An arginine on one of the target's helices made a distinctive landmark at this site, hydrogen-bonding to the binder's backbone where a helix gave way to a loop. The target was a Tir chaperone protein (CesT) family protein from Succinivibrio dextrinosolvens, and the binder was a 92-residue minibinder. All structures and outcomes here were computed, with no affinity measured.

Target sequence: MNEQELVEAFGKRIGLPGLSLGDEQCCAVTFDQDEVIIDHENNHLFLFSELGSASGHEKLYTTMLEANHLGQSSGFGSIGLDPERGCFTLTRVLVGPYDLKLFTEQVSLFVKNVRYWKRYLTEN

Starting binder: RRVYRLSREEAVAYLRRILAAGPDAEGAEGVDDEEAAELRERLREEGLSEDEIDEILEVSPLALSIALMVLGPDLPPAEEARRRALRRRRLR

Here is the predicted structure of the unmutated complex.
Amino acid sequence: MNEQELVEAFGKRIGLPGLSLGDEQCCAVTFDQDEVIIDHENNHLFLFSELGSASGHEKLYTTMLEANHLGQSSGFGSIGLDPERGCFTLTRVLVGPYDLKLFTEQVSLFVKNVRYWKRYLTEN
Amino acid sequence: RRVYRLSREEAVAYLRRILAAGPDAEGAEGVDDEEAAELRERLREEGLSEDEIDEILEVSPLALSIALMVLGPDLPPAEEARRRALRRRRLR
Repeated sequence: MNEQELVEAFGKRIGLPGLSLGDEQCCAVTFDQDEVIIDHENNHLFLFSELGSASGHEKLYTTMLEANHLGQSSGFGSIGLDPERGCFTLTRVLVGPYDLKLFTEQVSLFVKNVRYWKRYLTEN
Repeated sequence: RRVYRLSREEAVAYLRRILAAGPDAEGAEGVDDEEAAELRERLREEGLSEDEIDEILEVSPLALSIALMVLGPDLPPAEEARRRALRRRRLR
């Protein structure tokens, strides 16, 4: 299945039967209070979320690099720094062939890590 | 872009429909004991029975994924907690 078909099937699977990338190849899904952007570009499907302001958190850069090591504390994604918005970000890049059950678990893991790091930034 | 929302209430209603329909029992997504305990409490607060909670945590990977997406705790993964302990020892 392609990216558009995957996202539509994912929506049906999780109880959002209208979920679609649409003509813009991008959609946003909020799980309770945490927004995940699903973006399709070329042969890549991106999961993306902003974690919080990086202003005043320069002491955490080493922590973020360590979290990226082997992907174990980033949910196999990448913690980054958006220079234009001044915020930490989480991004997971996926390529085909896609599996709907695996994708569902990958989104779940992604949201877990978004939620954790948002809390971490608030507390530190 | 299009914007969608899966609220806590919508997720709980959907979980009950999945569990009532006989959820797909293929492989289990793992959560550590601390995460499982916190998720149990959140599911109890939403009014699910112990049997429903057991099915979410032990039998239905779909139900577990939905519960984690919407109700999941923000506790660190077990490996992250272990790595933090190791870092503290090395920084003495």

The binder's first strand paired with the target backbone at A28, T30 and D32. On binder helix 4, M69 lay against target F10, I14 and F31, and its backbone met that landmark arginine, target R115. Each candidate was made from the parent sequence, meaning the best design up to that point.

## Candidate 1

With E26D+E29Q+L68D+R87V introduced, predicted affinity for the target fell. On helix 4, binder D68 kept the backbone hydrogen bond to target R115 and added a salt bridge to target K112. Binder D26 still paired with target K101, Q29 removed a like-charge approach to target E105, and V87 reached target L70. These changes looked helpful, so the contacts did not explain the loss.

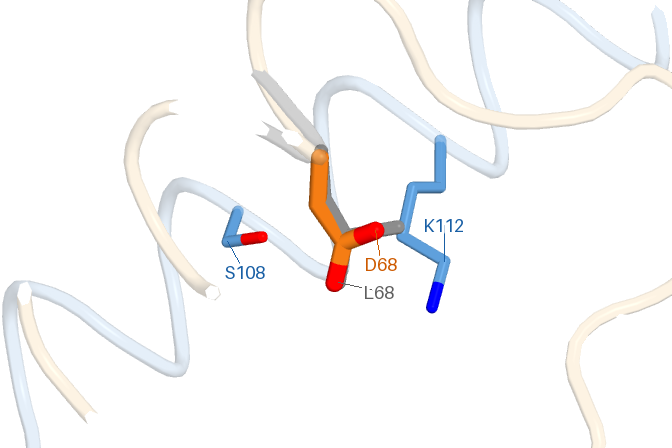
Binder L68D near target S108 and K112, with the old side chain gray, the new one orange and target residues blue. The close-ups each come from a single predicted structure, whose polar contacts are dashed; the description keeps to bonds found in a majority of the models.

## Candidate 2

According to the model, R5H+L62M likely diminished binding. On the binder strand, H5 stayed against target T30 and gained a hydrogen bond to the backbone of target D32. Binder M62 rested on target R13 as leucine had. Binder L6 lost contact with target F31, so disturbed strand packing may have outweighed the new bond.

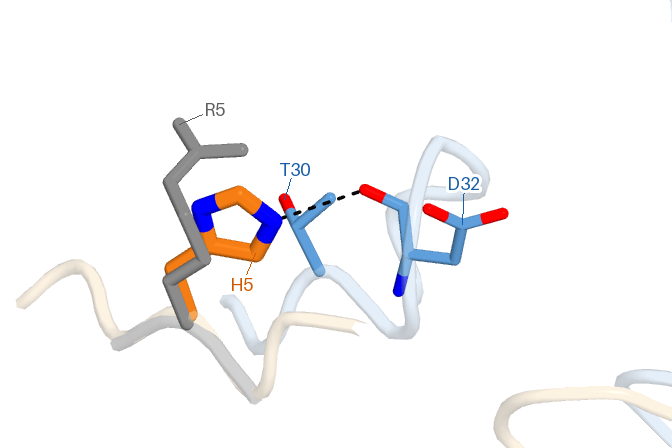
Binder R5H beside target T30 and D32.

## Candidate 3

In the predictions, R5S+Y14E+E26D+L62P appeared to compromise binding. On helix 1, binder Y14 had hydrogen-bonded to the backbone of target K12 and R13. Glutamate lost both bonds, plausibly because a carboxylate cannot donate to carbonyls. Binder S5 only grazed target T30, and D26 traded its salt bridge with target K101 for a backbone hydrogen bond. Proline might also have strained helix 4.

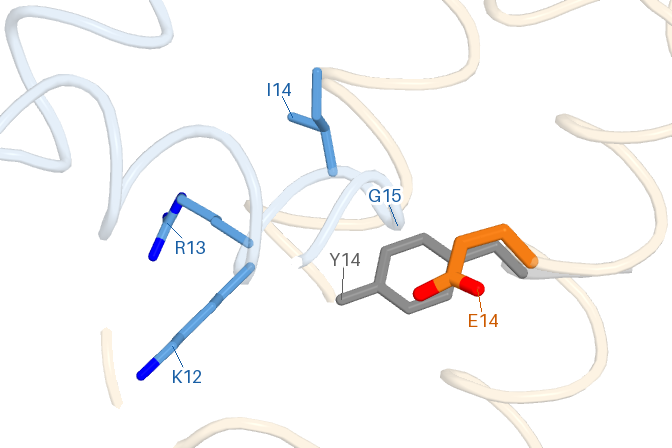
Binder Y14E with target K12, R13, I14 and G15.

## Candidate 4

After R1K+L6F+L68Q+L75N, modelled binding was tentatively reduced. Binder K1 kept the arginine's packing but lost its salt bridge to target E35. Binder F6 added contact with target I14, Q68 hydrogen-bonded to target S108, and N75 remained peripheral. The missing salt bridge, or binder D74 slipping off target R115, may have cost more than those additions returned.

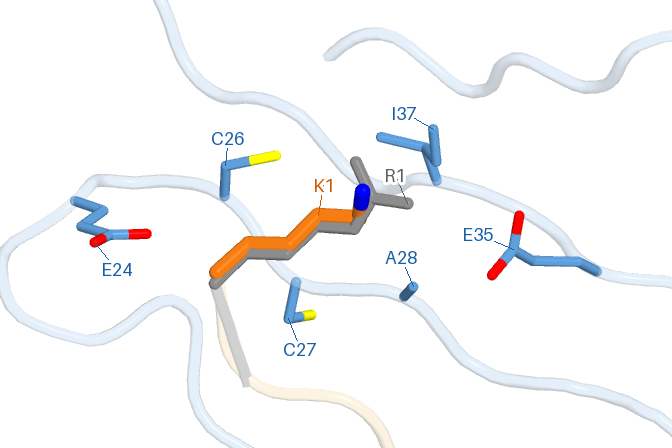
Binder R1K among target E24, C26, C27, A28, E35 and I37.

## Candidate 5

The Y4H+E35M+L62M+R83Y variant was predicted to bind far worse, and could not be placed reliably on the target. Binder Y4 had covered target G18, L19, C27 and V29, a surface that the smaller, more polar histidine probably suited less well. E35M also removed the binder charge that had paired with target K112. Neither substitution was tested alone.

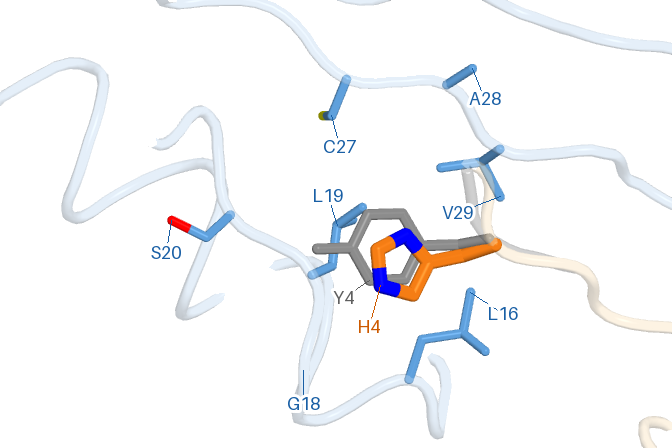
Binder Y4H with target G18, L19, S20, C27 and V29.

## Candidate 6

With V3R+S65E introduced, computed affinity rose, and this became the parent sequence. Both original residues had only skimmed the target. On the binder strand, R3 now formed a salt bridge to target E35, while E65 on helix 4 paired with target R13 and rested against target T104. Complementary charges at underused positions were a likely reason, although either substitution could have supplied the gain.

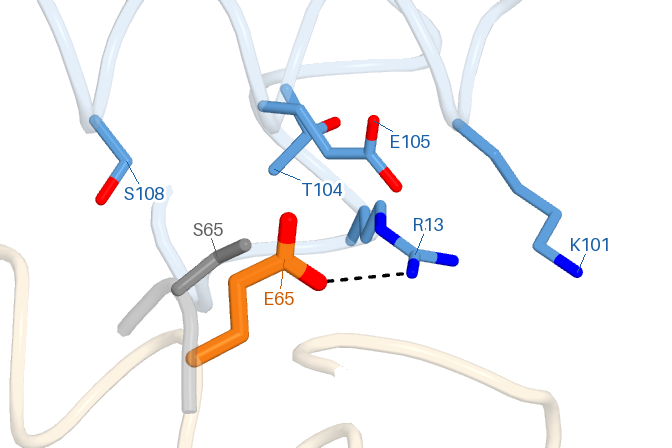
Binder S65E near target R13, K101, T104, E105 and S108.

## Candidate 7

The model suggested that R5K+D74Y likely weakened binding. Binder K5 still lay on target T30. In the loop after helix 4, binder Y74 stayed against target R115 and R119 but gave up the aspartate's salt bridge to the latter. Either the lost charge or the added bulk could have mattered, as could the change on the strand.

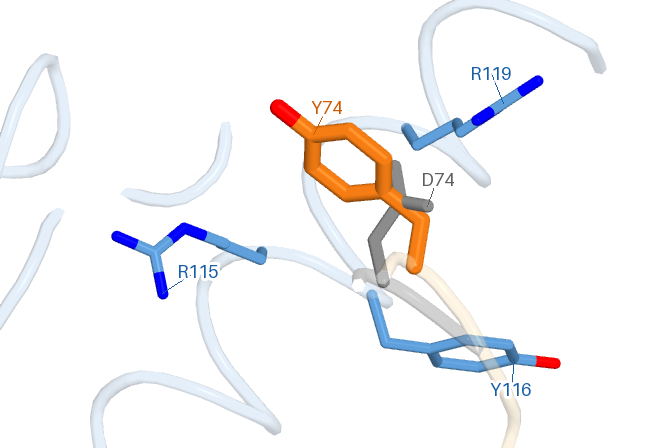
Binder D74Y beside target R115, Y116 and R119.

## Candidate 8

Y4L+L6N+L62W+L75I appeared to compromise predicted binding severely, leaving no trustworthy bound arrangement. Binder Y4 and L6 had supplied backbone pairing to target A28, T30 and D32. Removing the ring at one position and putting a polar amide at the other may have left that strand poorly supported. The bulky tryptophan, where binder L62 had met target R13, was another suspect.

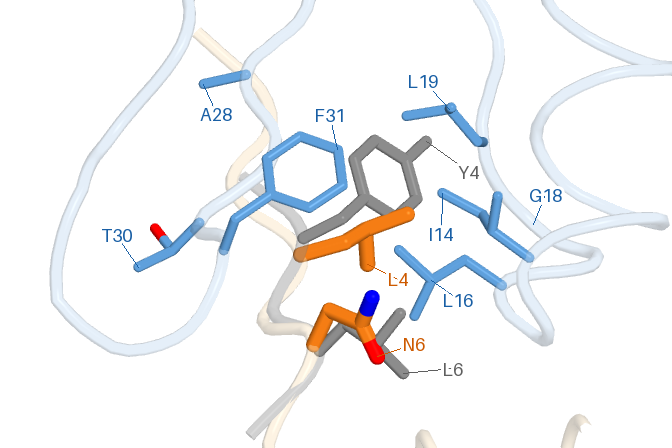
Binder Y4L+L6N with target I14, L16, G18, L19, A28, T30 and F31.

## Candidate 9

Following Y4E+L6V+E65Q+M69R, binding looked sharply reduced in the model, and the binder's placement was uncertain. M69R put a charge where methionine had nestled against the hydrophobic target residues F10, I14 and F31. E65Q neutralized the partner of target R13, and Y4E replaced the strand's aromatic ring with an acid. Any of these could have been costly.

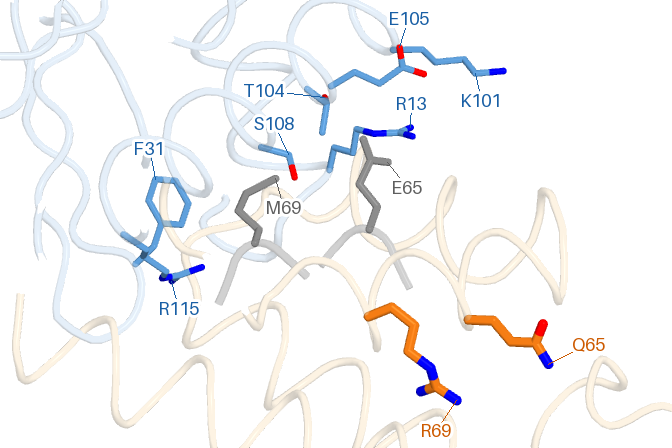
Binder M69R+E65Q laid onto the earlier design's pose, near target R13, F31, T104, S108 and R115.

## Candidate 10

The L71W+R87F variant was expected to bind about as well as the parent sequence, which was retained. Binder W71 on helix 4 barely reached target R115, just like the leucine. On helix 5, binder F87 picked up contact with target L70. Larger aromatic surfaces at these fringe positions seemed to offer little.

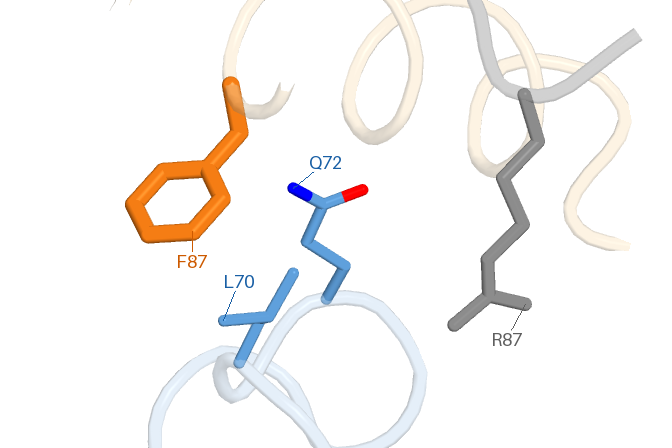
Binder R87F near target L70 and Q72, with the old binder laid onto the new pose.

## Candidate 11

Once L6D+I66A was introduced, predicted affinity fell steeply, and no dependable complex emerged. Binder L6 had paired with the backbone of target T30 and D32, while I66 had leaned on target I14. Aspartate is a poor strand former and would be costly to bury in this greasy neighbourhood. Alanine may have thinned the nearby packing as well.

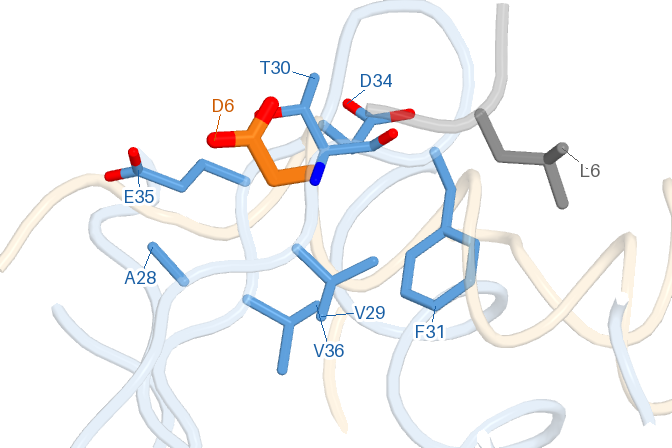
Binder L6D laid onto the earlier design's pose, with target residues including V29, T30, F31 and E35.

## Candidate 12

Going by the model, Y4S+Y14Q likely diminished binding a great deal. Binder S4 kept the backbone pairing and touched target L16, but lost the packing on target G18, L19 and C27 and the hydrogen bonds to that loop. Binder Q14 no longer bonded to target K12, and E65 lost its salt bridge to target R13. Strand pairing alone was apparently not enough.

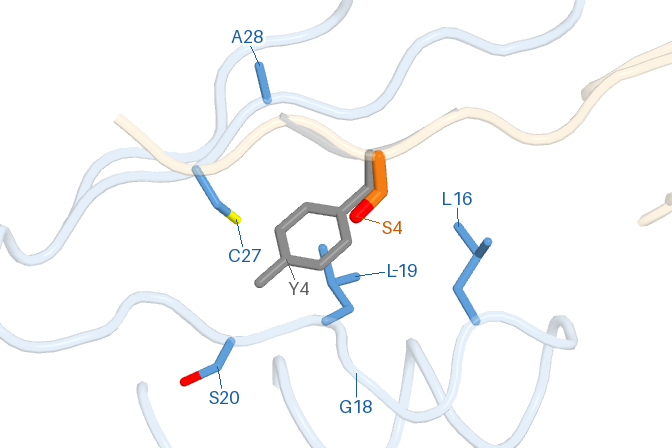
Binder Y4S with target L16, G18, L19, S20, C27 and A28.

## Candidate 13

I66V+D74A appeared to boost computed binding, and both substitutions entered the parent sequence. Binder V66 drew back from target I14, while A74 kept contact with target R115 and R119 without the salt bridge. The contacts did not account for the improvement, but they suggested that this salt bridge was dispensable. That made bulk a likelier problem than lost charge for the earlier D74Y.

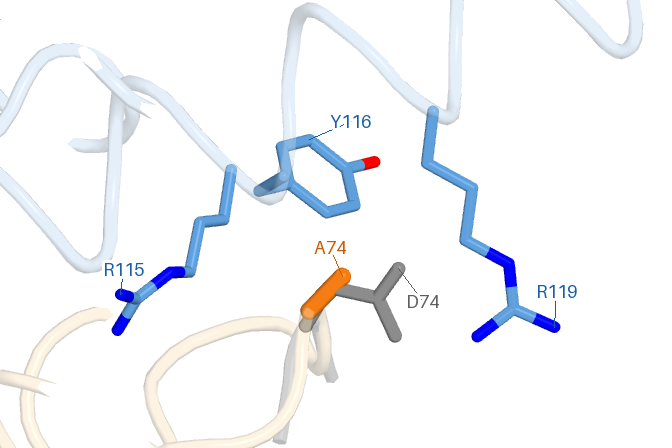
Binder D74A beside target R115, Y116 and R119.

## Candidate 14

After Y4F+R8K+Y14F+R84E, predicted binding was tentatively unchanged, and the substitutions were not kept. Binder F4 still covered target G18, L19 and C27, and F14 still covered target R13, I14 and G15, although both lost their side-chain hydrogen bonds. Binder K8 gave up the salt bridge to target D32. The rings seemed more important than the hydroxyls, though new contacts, including binder E80 with target S73, may have compensated.

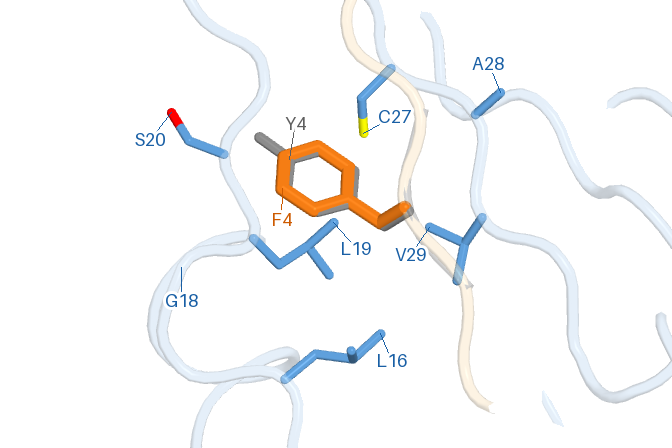
Binder Y4F against target G18, L19, S20, C27 and V29.

## Candidate 15

The Y14R+D24S+P76D+E80L variant was predicted to bind better and became the parent sequence. Binder R14, a good hydrogen-bond donor, preserved the bonds to the backbone of target K12 and R13. Binder D76 lay on target Y116 as proline had, while S24 and L80 made no lasting contact. Binder L6 gained target I14 and binder P77 gained target N113, hinting at a better overall seating that no single substitution could claim.

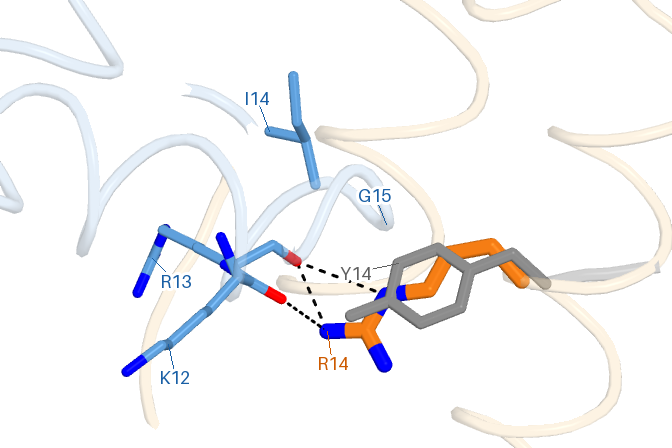
Binder Y14R with target K12, R13, I14 and G15.

## Candidate 16

With R3M+L71E in place, modelled affinity dropped heavily, and the binder had no convincing position on the target. In the parent sequence, binder R3 had only brushed target A28 and E35, and L71 had hardly met target R115. Such light contacts did not explain so large a loss, although effects on charge balance or the binder's own fold were possible.

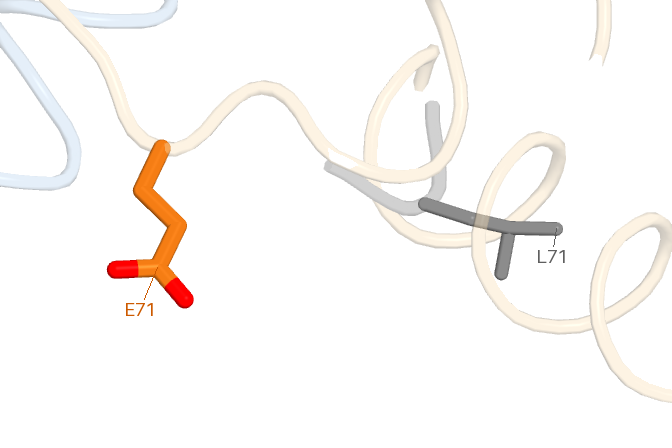
Binder L71E laid onto the earlier design's pose, with no target residue close enough to be drawn.

## Candidate 17

The model indicated that A74I+D76E likely reduced binding. Binder I74 added contact with target Y116, which E76 also continued to touch, but binder P77 came away from target K112 and N113. Larger side chains in this loop may have propped the start of helix 5 off the target, consistent with the earlier result for tyrosine at binder position 74.

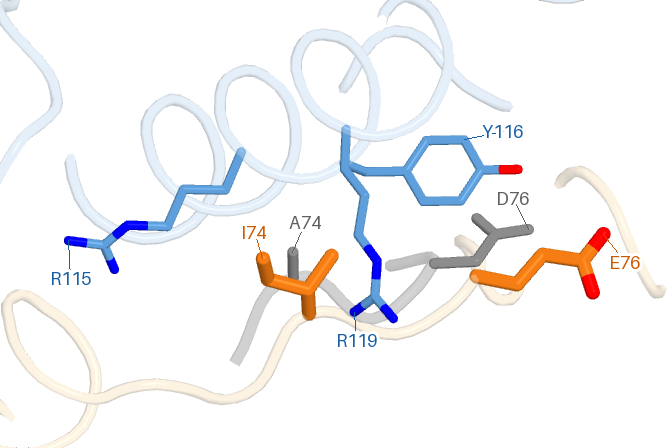
Binder A74I+D76E near target R115, Y116 and R119.

## Candidate 18

In the predictions, R1I+D76S appeared to compromise binding badly. Binder I1 kept its backbone hydrogen bond to target E24 but no longer reached target I37. Binder S76 let go of target Y116, while A74 lost target R119 and P77 lost target K112 and N113. Two separate parts of the interface seemed to loosen, so the blame could not be divided.

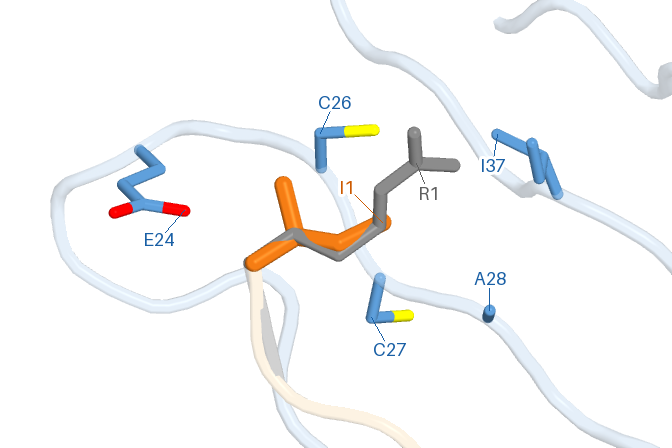
Binder R1I with target E24, C26, C27, A28 and I37.

## The best design and its lessons

Candidate 15 was the best overall, with a confidently modelled interface and far better predicted binding than the start. It carried V3R+Y14R+D24S+S65E+I66V+D74A+P76D+E80L.

Final binder: RRRYRLSREEAVARLRRILAAGPSAEGAEGVDDEEAAELRERLREEGLSEDEIDEILEVSPLALEVALMVLGPALDPAELARRRALRRRRLR

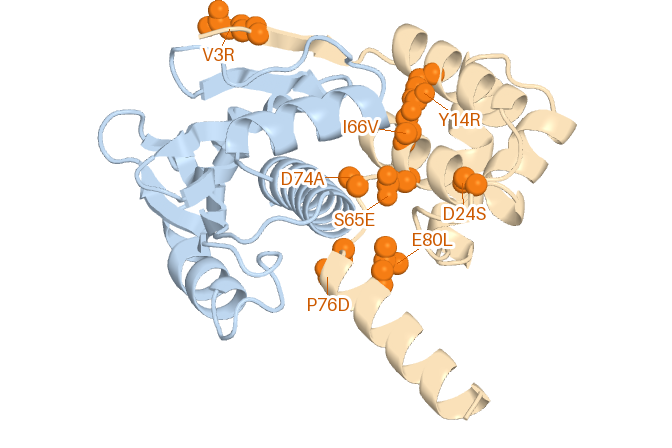
The whole final complex, with the target pale blue, the binder pale orange and side chains that differ from the start as orange spheres.

Because substitutions always came in groups, the preferences at individual positions were inferences. The predictions favored a binder strand paired with target A28, T30 and D32, with arginine just ahead of it at position 1, tyrosine or phenylalanine at 4, and leucine at 6. At binder position 14, they favored arginine or an aromatic ring lying over target I14 and G15.

On helix 4, the favored designs kept binder L62 on target R13, L68 by target R115, and M69 against target F10, I14 and F31. An acidic residue at binder position 65, introduced alongside R3, complemented target R13. In the following loop, the predictions favored a small alanine at 74 and aspartate at 76, with binder P77 settled against target K112, N113 and Y116.

They argued against losing the six-membered ring at binder position 4, putting polar or charged side chains at 6, 68 or 69, and adding bulk at 74. An extra salt bridge was no guarantee of better predicted binding, and the favored designs all preserved the paired strand and the hydrophobic seat of binder M69.